Interviewer: The target is an ExoP galactose-binding-like domain-containing protein from Alteromonadaceae.

Target sequence: MLYLSAIMRQSKNIVNFLLITSSLAVASISYANNPLTDYIVEGNPVSPWKLGLGNAFSWSEKVENQQGKTKKGNLSVTPTKRNKQGDAINVKWRGKYADSAWFSILTLNGHKVDISSVEDQAALNLEVRVHRYPNSIAKIGMRCNWKNECKSELPLNALIKNLPKDEWSNLTIPLNCFNQDGQFDFKNLTDIFMISTQGKMEFDIAATYLVGLPQGNTGCKKQ

Starting nanobody: DVQLVESGGGLVQPGGSLRLSCAASGDIRRILAMGWYRQAPGKQRELVATIYGSGSTDYADSVKGRFTISRDNAKNTVYLQMNSLRPEDTAVYYCNAVVFRLGGPFPDYWGQGTLVTVSS

Co-folded model of the target and the binder:
Amino acid sequence: MLYLSAIMRQSKNIVNFLLITSSLAVASISYANNPLTDYIVEGNPVSPWKLGLGNAFSWSEKVENQQGKTKKGNLSVTPTKRNKQGDAINVKWRGKYADSAWFSILTLNGHKVDISSVEDQAALNLEVRVHRYPNSIAKIGMRCNWKNECKSELPLNALIKNLPKDEWSNLTIPLNCFNQDGQFDFKNLTDIFMISTQGKMEFDIAATYLVGLPQGNTGCKKQ
Amino acid sequence: DVQLVESGGGLVQPGGSLRLSCAASGDIRRILAMGWYRQAPGKQRELVATIYGSGSTDYADSVKGRFTISRDNAKNTVYLQMNSLRPEDTAVYYCNAVVFRLGGPFPDYWGQGTLVTVSS
């Protein structure tokens, strides 16, 4: 099912070559990525999206200049390198405390978008390099309307178990997987992701954005 | 591909009004949202307003209550009505469209920009 997505990414590399050869008619423009569909580019949130960190001991800690940590250091973000220093972030859960009060959460929020028109046609994609698989319960979720009553979480352990360690890969989650009970409001998406564990987990993130599902792929909708 | 053509920029005194237009052509049936961005000299381009396929809208805090984005589907044109203009609204304004693509990232398309100057 990711074959067409892989072709599109290979075609994107080929398209980059073709764009170099055939796109000279378009003025070179430095422009902001669109926060409707691009959320992290080269390890930096696309304005007005912001990264945040939290747990029971440290609420609403900011990530600035790719640096941040919870008060006692259980969750940290630091700059790292994919191709050049600072074009990705390292996110590390140290797993220092085992009770539920120490679910440390990486968030991407601060804005609101309506992506309801592509709920059944698109996926959230994270370009990641996994260094340590989670050794405890780990979750990835979305939230709508700034309200915990409007959140949906998926087991992250199940989603990343086949990703290679220490190699860049794509974590691709169809949007409708976050709305299997019909209660999630994609007209008012406020948190692109909430990633948490109470254990150890470590990965790098270079980019986060929407991709279209291949034709015929219905995501988490029953067929 | 989608082509976007902006118009309506100009010089206006503080407190004045302007209406920007952005006409879309090409493969427009896959447009998910259109919006306006602006870039002042020496600053990064920033989002001003978005209108979604659903008809809902969003605005930057700095323009809420003064600017209104709207769409005429028959003309495939998006408008930005700018009222109570201030000198800090001076910028080149760019129209943007986000387009759905099967099996890949969604491409953005941009207009060439239209200059708005708010000055005594």

The structures and binding effects here are model predictions, so experiments might show something different.

Numbering each chain sequentially, what do Ser56→Arg, Val98→Asp and Arg101→Leu do in the nanobody?

Designer: Predicted binding is far weaker, with no reliable pose. Originally, Ser56 in CDR2 hydrogen-bonds to target Asp114, while in CDR3 Val98 rests against target Asn34 and Leu36, and Arg101 hardly makes contact. Placing a charge beside Leu36 may be costly, but the mutations' effects cannot be separated.

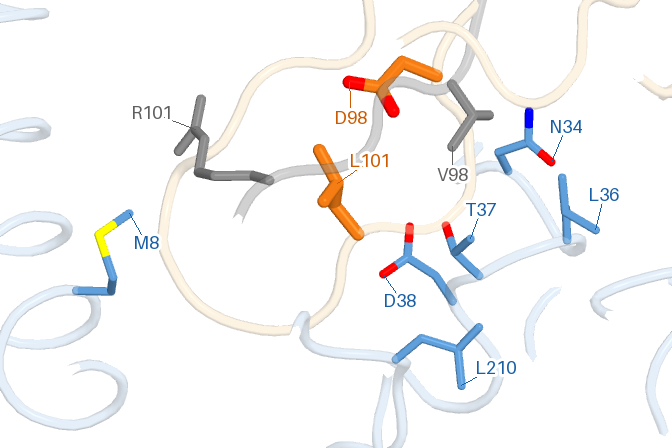
Val98→Asp and Arg101→Leu near target Met8, Asn34 and Leu36, with old side chains gray, new ones orange and target residues blue. The close-ups each come from a single predicted structure, whose polar contacts are dashed; the discussion ignores those that don't recur across predictions.

Interviewer: What about Pro105→Glu in CDR3?

Designer: It ranks worse than the starting design. Proline lies against target Tyr209 and Val211, a largely nonpolar patch that plausibly suits its ring better than a carboxylate. The mutant's own contacts are uncertain.

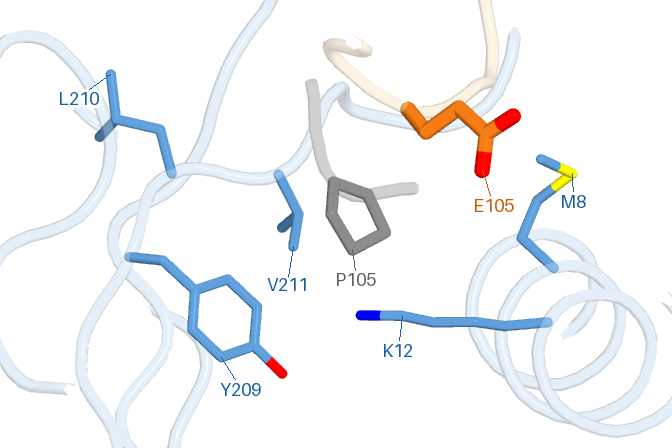
Pro105→Glu with target Tyr209, Leu210 and Val211.

Interviewer: And Tyr52→Arg, Ser56→Pro and Phe100→Trp?

Designer: Predicted affinity is much lower, and no clear pose emerges. In CDR2, Tyr52 normally covers target Leu36 and Asp114, and proline lacks the hydroxyl that Ser56 offers Asp114. In CDR3, Phe100 meets target Gln121 and Gly212, where tryptophan might be too bulky.

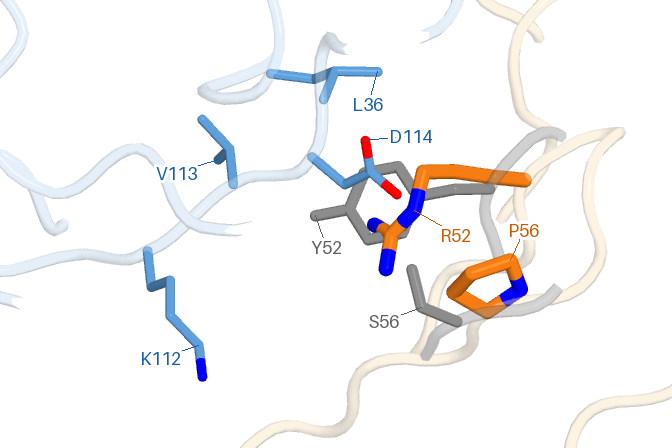
Tyr52→Arg and Ser56→Pro with target Leu36 and Asp114.

Interviewer: How does Pro107→Val fare?

Designer: It ranks better and becomes the best design so far. Neither residue at this CDR3 position keeps contact with the target, but the pose shifts. Binder Leu32 gains target Leu36 and Ile115, and binder Arg101 forms a backbone hydrogen bond with target Gly212. Meanwhile, binder Asp58 loses its salt bridge to target Lys112, and binder Asn96 and Val98 loosen from target Asn34. Removing proline's constraint may let the loop settle differently.

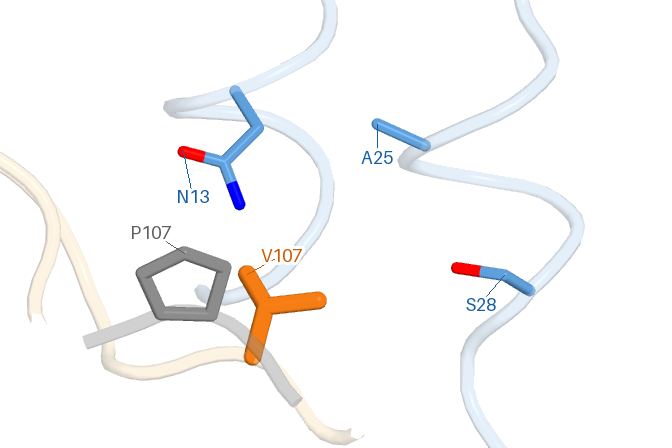
Pro107→Val with target Asn13, Ala25 and Ser28.

Interviewer: With Val107 carried forward, what does Asp108→Asn do?

Designer: Predicted binding is weaker. Both versions of this CDR3 residue hydrogen-bond to target Asn34. The pose moves, taking binder Leu32 off target Ile115, while binder Asn96 and Val98 engage target Asn34 and Thr37, respectively. That exchange does not clearly explain the decline.

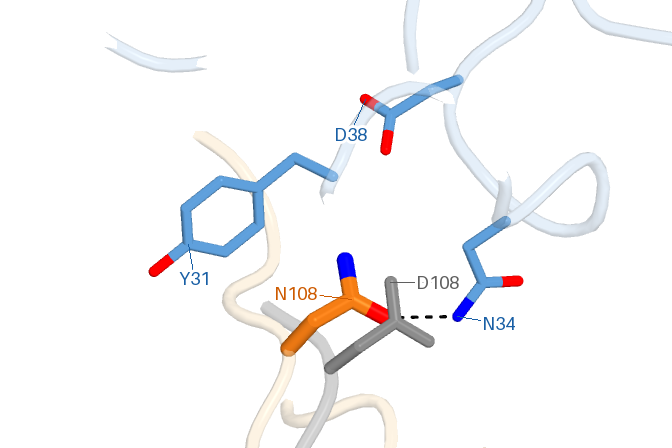
Asp108→Asn with target Tyr31, Asn34 and Asp38.

Interviewer: What about Arg101→Leu, Pro105→Trp and Phe106→Arg?

Designer: This CDR3 mutant ranks far worse and cannot be placed reliably. Beforehand, Arg101 bonds to target Gly212 through its backbone, and Pro105 only grazes the target. Phe106 nestles among target Thr37, Val118, Ala122, Leu210 and Val211, a mostly hydrophobic surface that probably suits arginine poorly, though the other mutations may contribute.

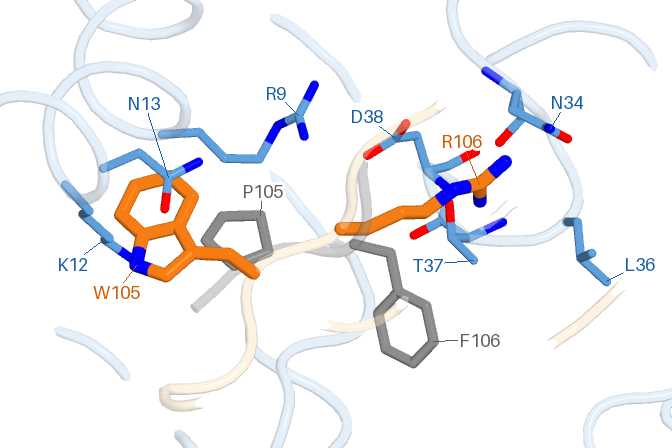
Phe106→Arg and Pro105→Trp with target Lys12, Leu36 and Thr37.

Interviewer: And Arg101→Lys alone?

Designer: Predicted affinity is essentially unchanged, so arginine stays. Lysine keeps the positive charge and the bond to target Gly212, which uses only backbone atoms.

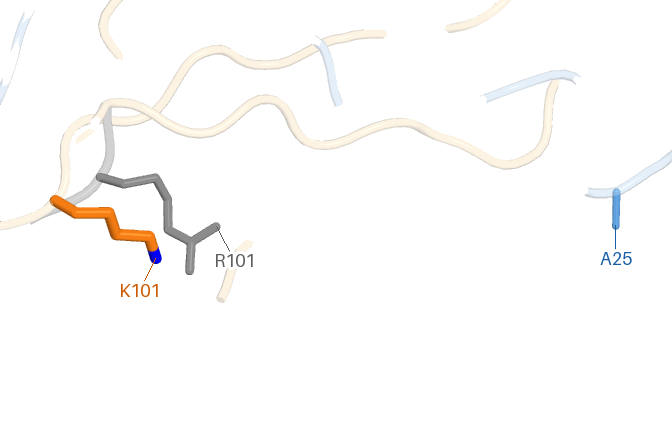
Arg101→Lys with target Ala25.

Interviewer: What comes of Pro105→Phe, Phe106→Leu and Asp108→Tyr?

Designer: Predicted binding is much weaker, with no dependable pose. The mutations alter Pro105's light contact, Phe106's hydrophobic seat and Asp108's hydrogen bond to target Asn34 all at once. Leucine is nonpolar but may fill the aromatic ring's space incompletely.

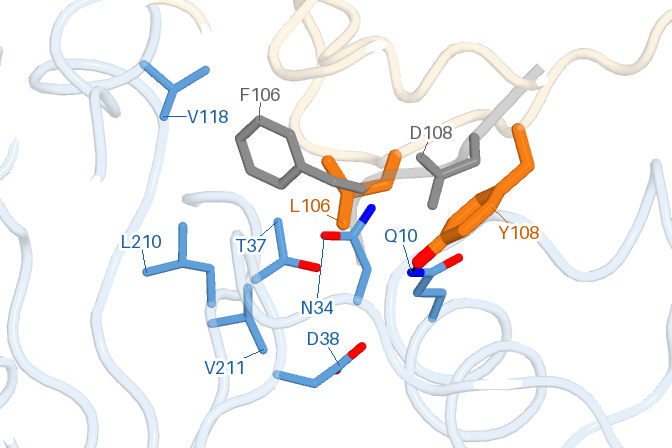
Phe106→Leu and Asp108→Tyr with target Asn34, Val118 and Val211.

Interviewer: How about Leu32→Ile in CDR1, with Tyr52→Asp and Gly53→Asn in CDR2?

Designer: The mutant ranks worse. Leu32 reaches target Leu36, Ile115 and Val118, whereas isoleucine keeps only Val118. Asp52 replaces tyrosine's packing with a negative charge near target Asp114, which probably repels it. Asn53 finds no lasting partner, and binder Arg101 loses its backbone bond.

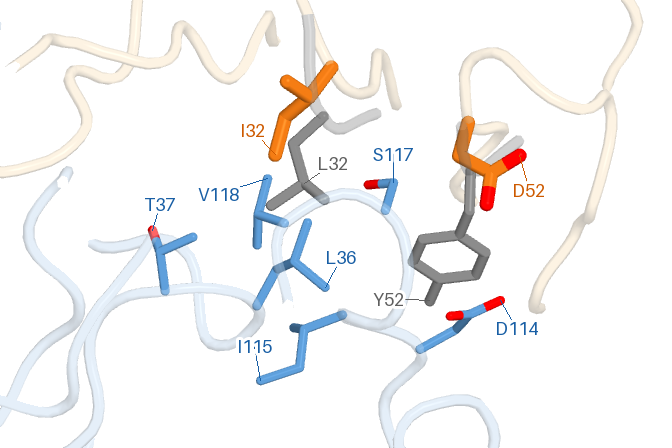
Leu32→Ile and Tyr52→Asp with target Leu36, Asp114 and Val118.

Interviewer: What does Gly103→Val do in CDR3?

Designer: Predicted affinity is far lower. Glycine makes backbone hydrogen bonds with target Gly212 and Leu213. Valine keeps the first and touches target Pro214, but loses the second. Its branching next to the backbone may disfavor the shape needed for both bonds.

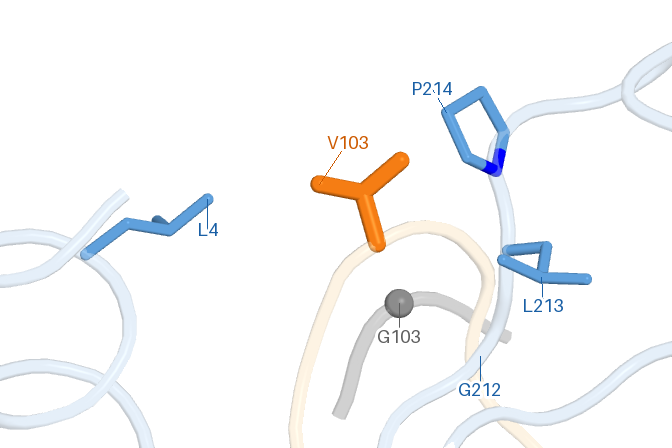
Gly103→Val with target Gly212, Leu213 and Pro214.

Interviewer: And Tyr52→Phe, Gly104→Ser and Phe106→Pro?

Designer: They rank far worse, leaving the pose unresolved. Position 52 loses its hydroxyl near target Asp114, and Gly104, backbone-bonded to target Gly212, gains a side chain. Proline removes the large ring from the hydrophobic patch and restricts the loop, a plausible but unisolated cause.

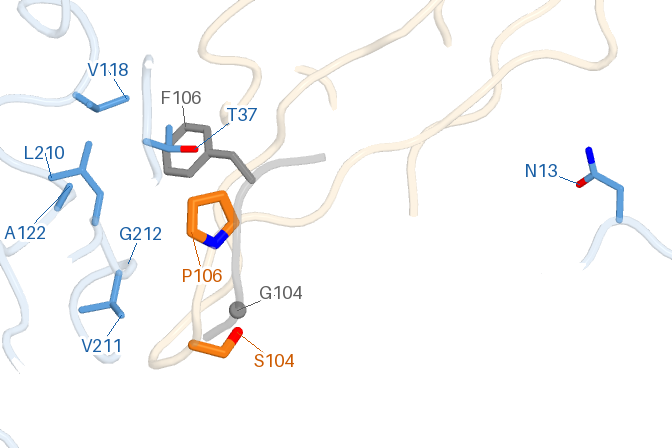
Phe106→Pro and Gly104→Ser with target Val118, Val211 and Gly212.

Interviewer: What about Asn96→Gly, Gly104→Asn and Pro105→Phe?

Designer: Predicted binding is far weaker, and the new contacts are uncertain. Asn96 and Pro105 only brush the target beforehand, so lost side-chain contacts explain little. Together, the mutations may reshape CDR3 and disturb its backbone pairing with target Gly212.

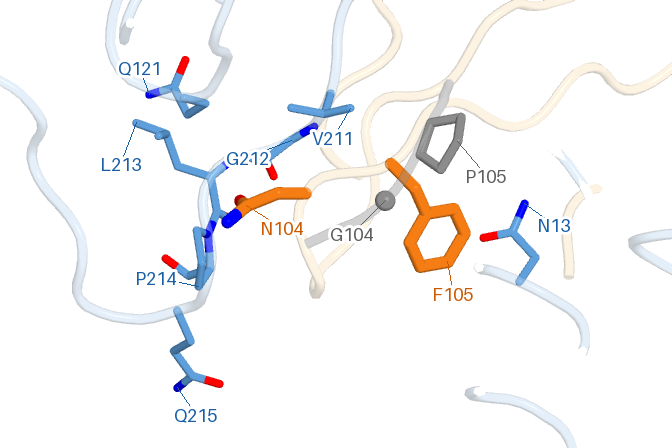
Pro105→Phe and Gly104→Asn with target Val211, Gly212 and Leu213.

Interviewer: How does Leu32→Phe fare?

Designer: Predicted affinity is higher, making this the best design so far. The ring keeps target Ile115 and Val118 and trades Leu36 for Thr37, perhaps filling this surface more fully. Binder Tyr37 gains target Asn34 and Pro35, and binder Thr50 takes over from Val98 against target Leu36, although Arg101's backbone bond disappears.

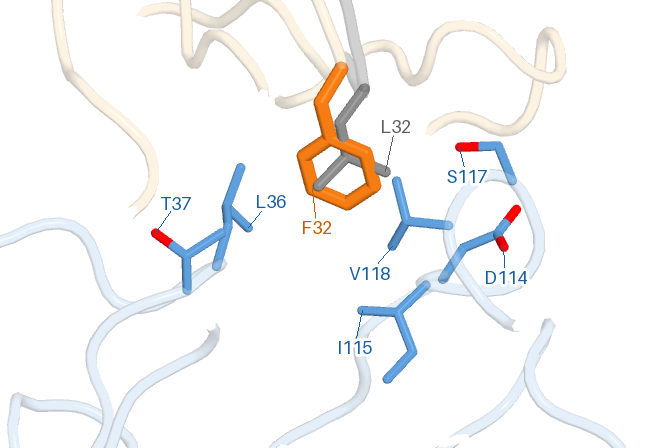
Leu32→Phe with target Thr37, Ile115 and Val118.

Interviewer: Building on Phe32, what do Asp58→Asn, Gly103→Gln and Asp108→Tyr do?

Designer: The mutant ranks about the same and is not kept. Asn58 in CDR2 hydrogen-bonds to the backbone of target Lys112. Gln103 touches target Pro214 and, unlike valine, preserves both backbone bonds. Tyr108 exchanges the hydrogen bond to target Asn34 for packing against it and Gln10, and removes a negative charge near target Asp38. Gains and losses may cancel.

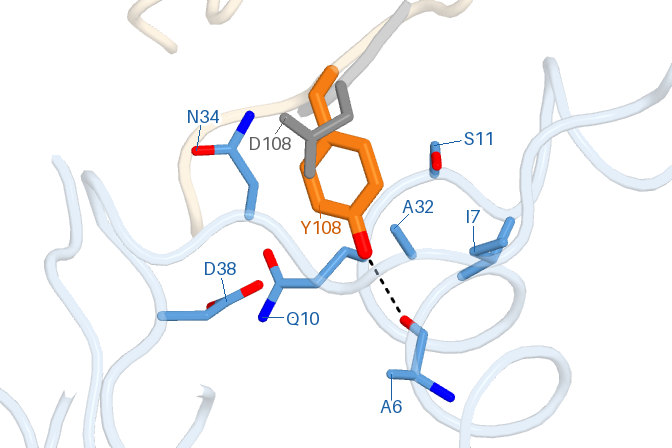
Asp108→Tyr with target Gln10, Asn34 and Asp38.

Interviewer: And Phe32→Tyr?

Designer: Predicted binding is about level, so phenylalanine remains. Tyrosine retains the ring contacts and adds a hydrogen bond to the backbone of target Asp114, which may only repay the cost of taking its hydroxyl out of water.

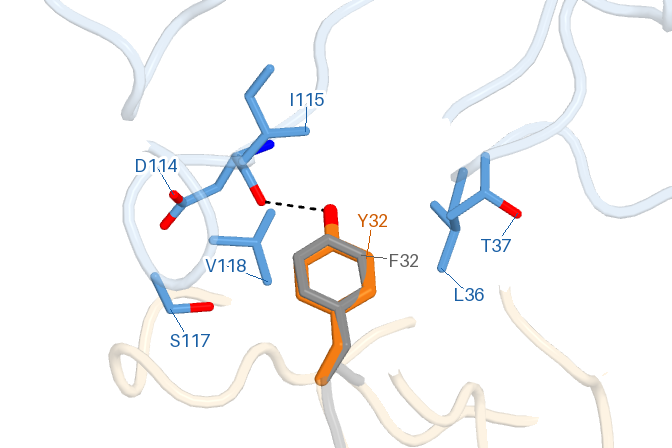
Phe32→Tyr with target Asp114, Ile115 and Val118.

Interviewer: What comes of Tyr52→Ser, Asn96→Arg and Phe106→Leu?

Designer: Predicted affinity is much lower, without a trustworthy pose. In the best design so far, Tyr52 lies against target Val113 and Asp114, Asn96 hydrogen-bonds to target Asn34, and Phe106 covers the hydrophobic patch. Shrinking both aromatics probably sacrifices packing, and arginine may crowd the base of CDR3.

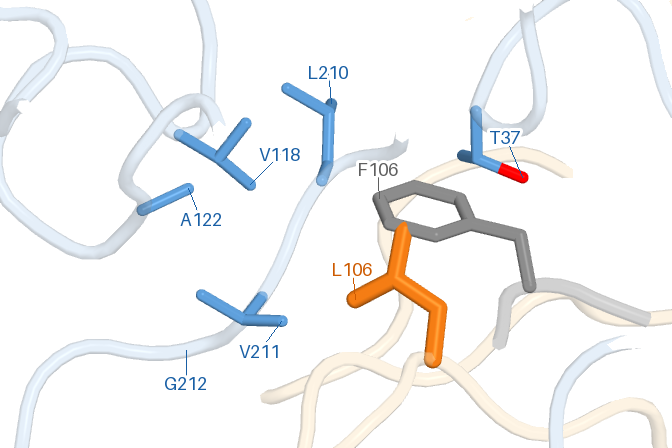
Phe106→Leu with target Val118, Ala122 and Leu210.

Interviewer: What about Asn96→Val, Val98→Ile and Gly104→Glu?

Designer: Predicted binding is stronger, and all three are kept. Val96 gives up the hydrogen bond to target Asn34, but the larger Ile98 settles against target Asn34 and Leu36, which Val98 only skims. Glu104 preserves the backbone bond to target Gly212, so glycine is not essential there. In the framework, Leu47 gains target Leu36, while Tyr37 loses target Asn34 and Pro35. Better nonpolar packing may explain the gain, but no single mutation can be credited.

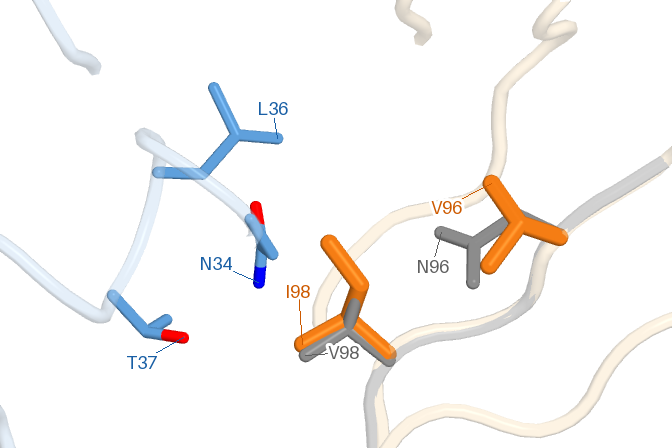
Val98→Ile and Asn96→Val with target Asn34, Leu36 and Thr37.

Interviewer: Which design is best overall?

Designer: The one combining Leu32→Phe, Asn96→Val, Val98→Ile, Gly104→Glu and Pro107→Val. It ranks far better than the start, with a confidently predicted interface.

Its sequence: DVQLVESGGGLVQPGGSLRLSCAASGDIRRIFAMGWYRQAPGKQRELVATIYGSGSTDYADSVKGRFTISRDNAKNTVYLQMNSLRPEDTAVYYCVAIVFRLGEPFVDYWGQGTLVTVSS

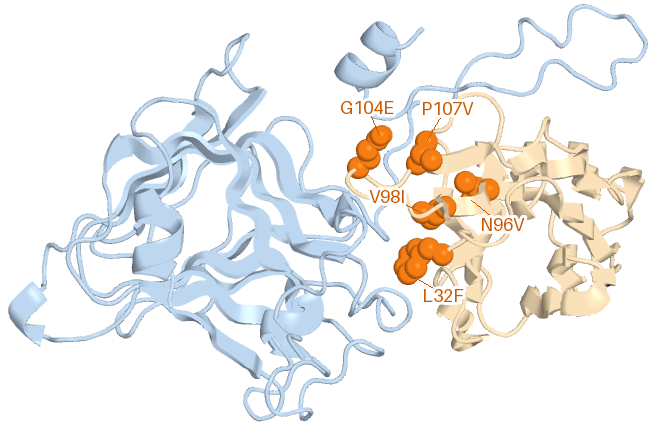
The final complex, with the target pale blue, the binder pale orange and side chains that differ from the start as orange spheres.

Interviewer: What does this target want from a binder?

Designer: The predictions favor nonpolar packing: an aromatic at binder position 32 against target Ile115 and Val118, an aliphatic such as Ile98 against target Leu36, and Pro105 and Phe106 along the target strand from Tyr209 to Val211. Around target Asp114, they favor Tyr52's ring and the hydroxyls of Ser54 and Ser56, although these three, like positions 98 and 106, are never mutated alone.

They also favor a CDR3 whose backbone at 103 and 104 pairs with the target loop at Gly212 and Leu213, with valine over proline at 107 and aspartate over asparagine at 108. Avoid valine at 103 and glutamate at 105. The combined mutants also argue, less directly, against charge at 52, 98 or 106, and against shrinking the aromatics at 52 and 106.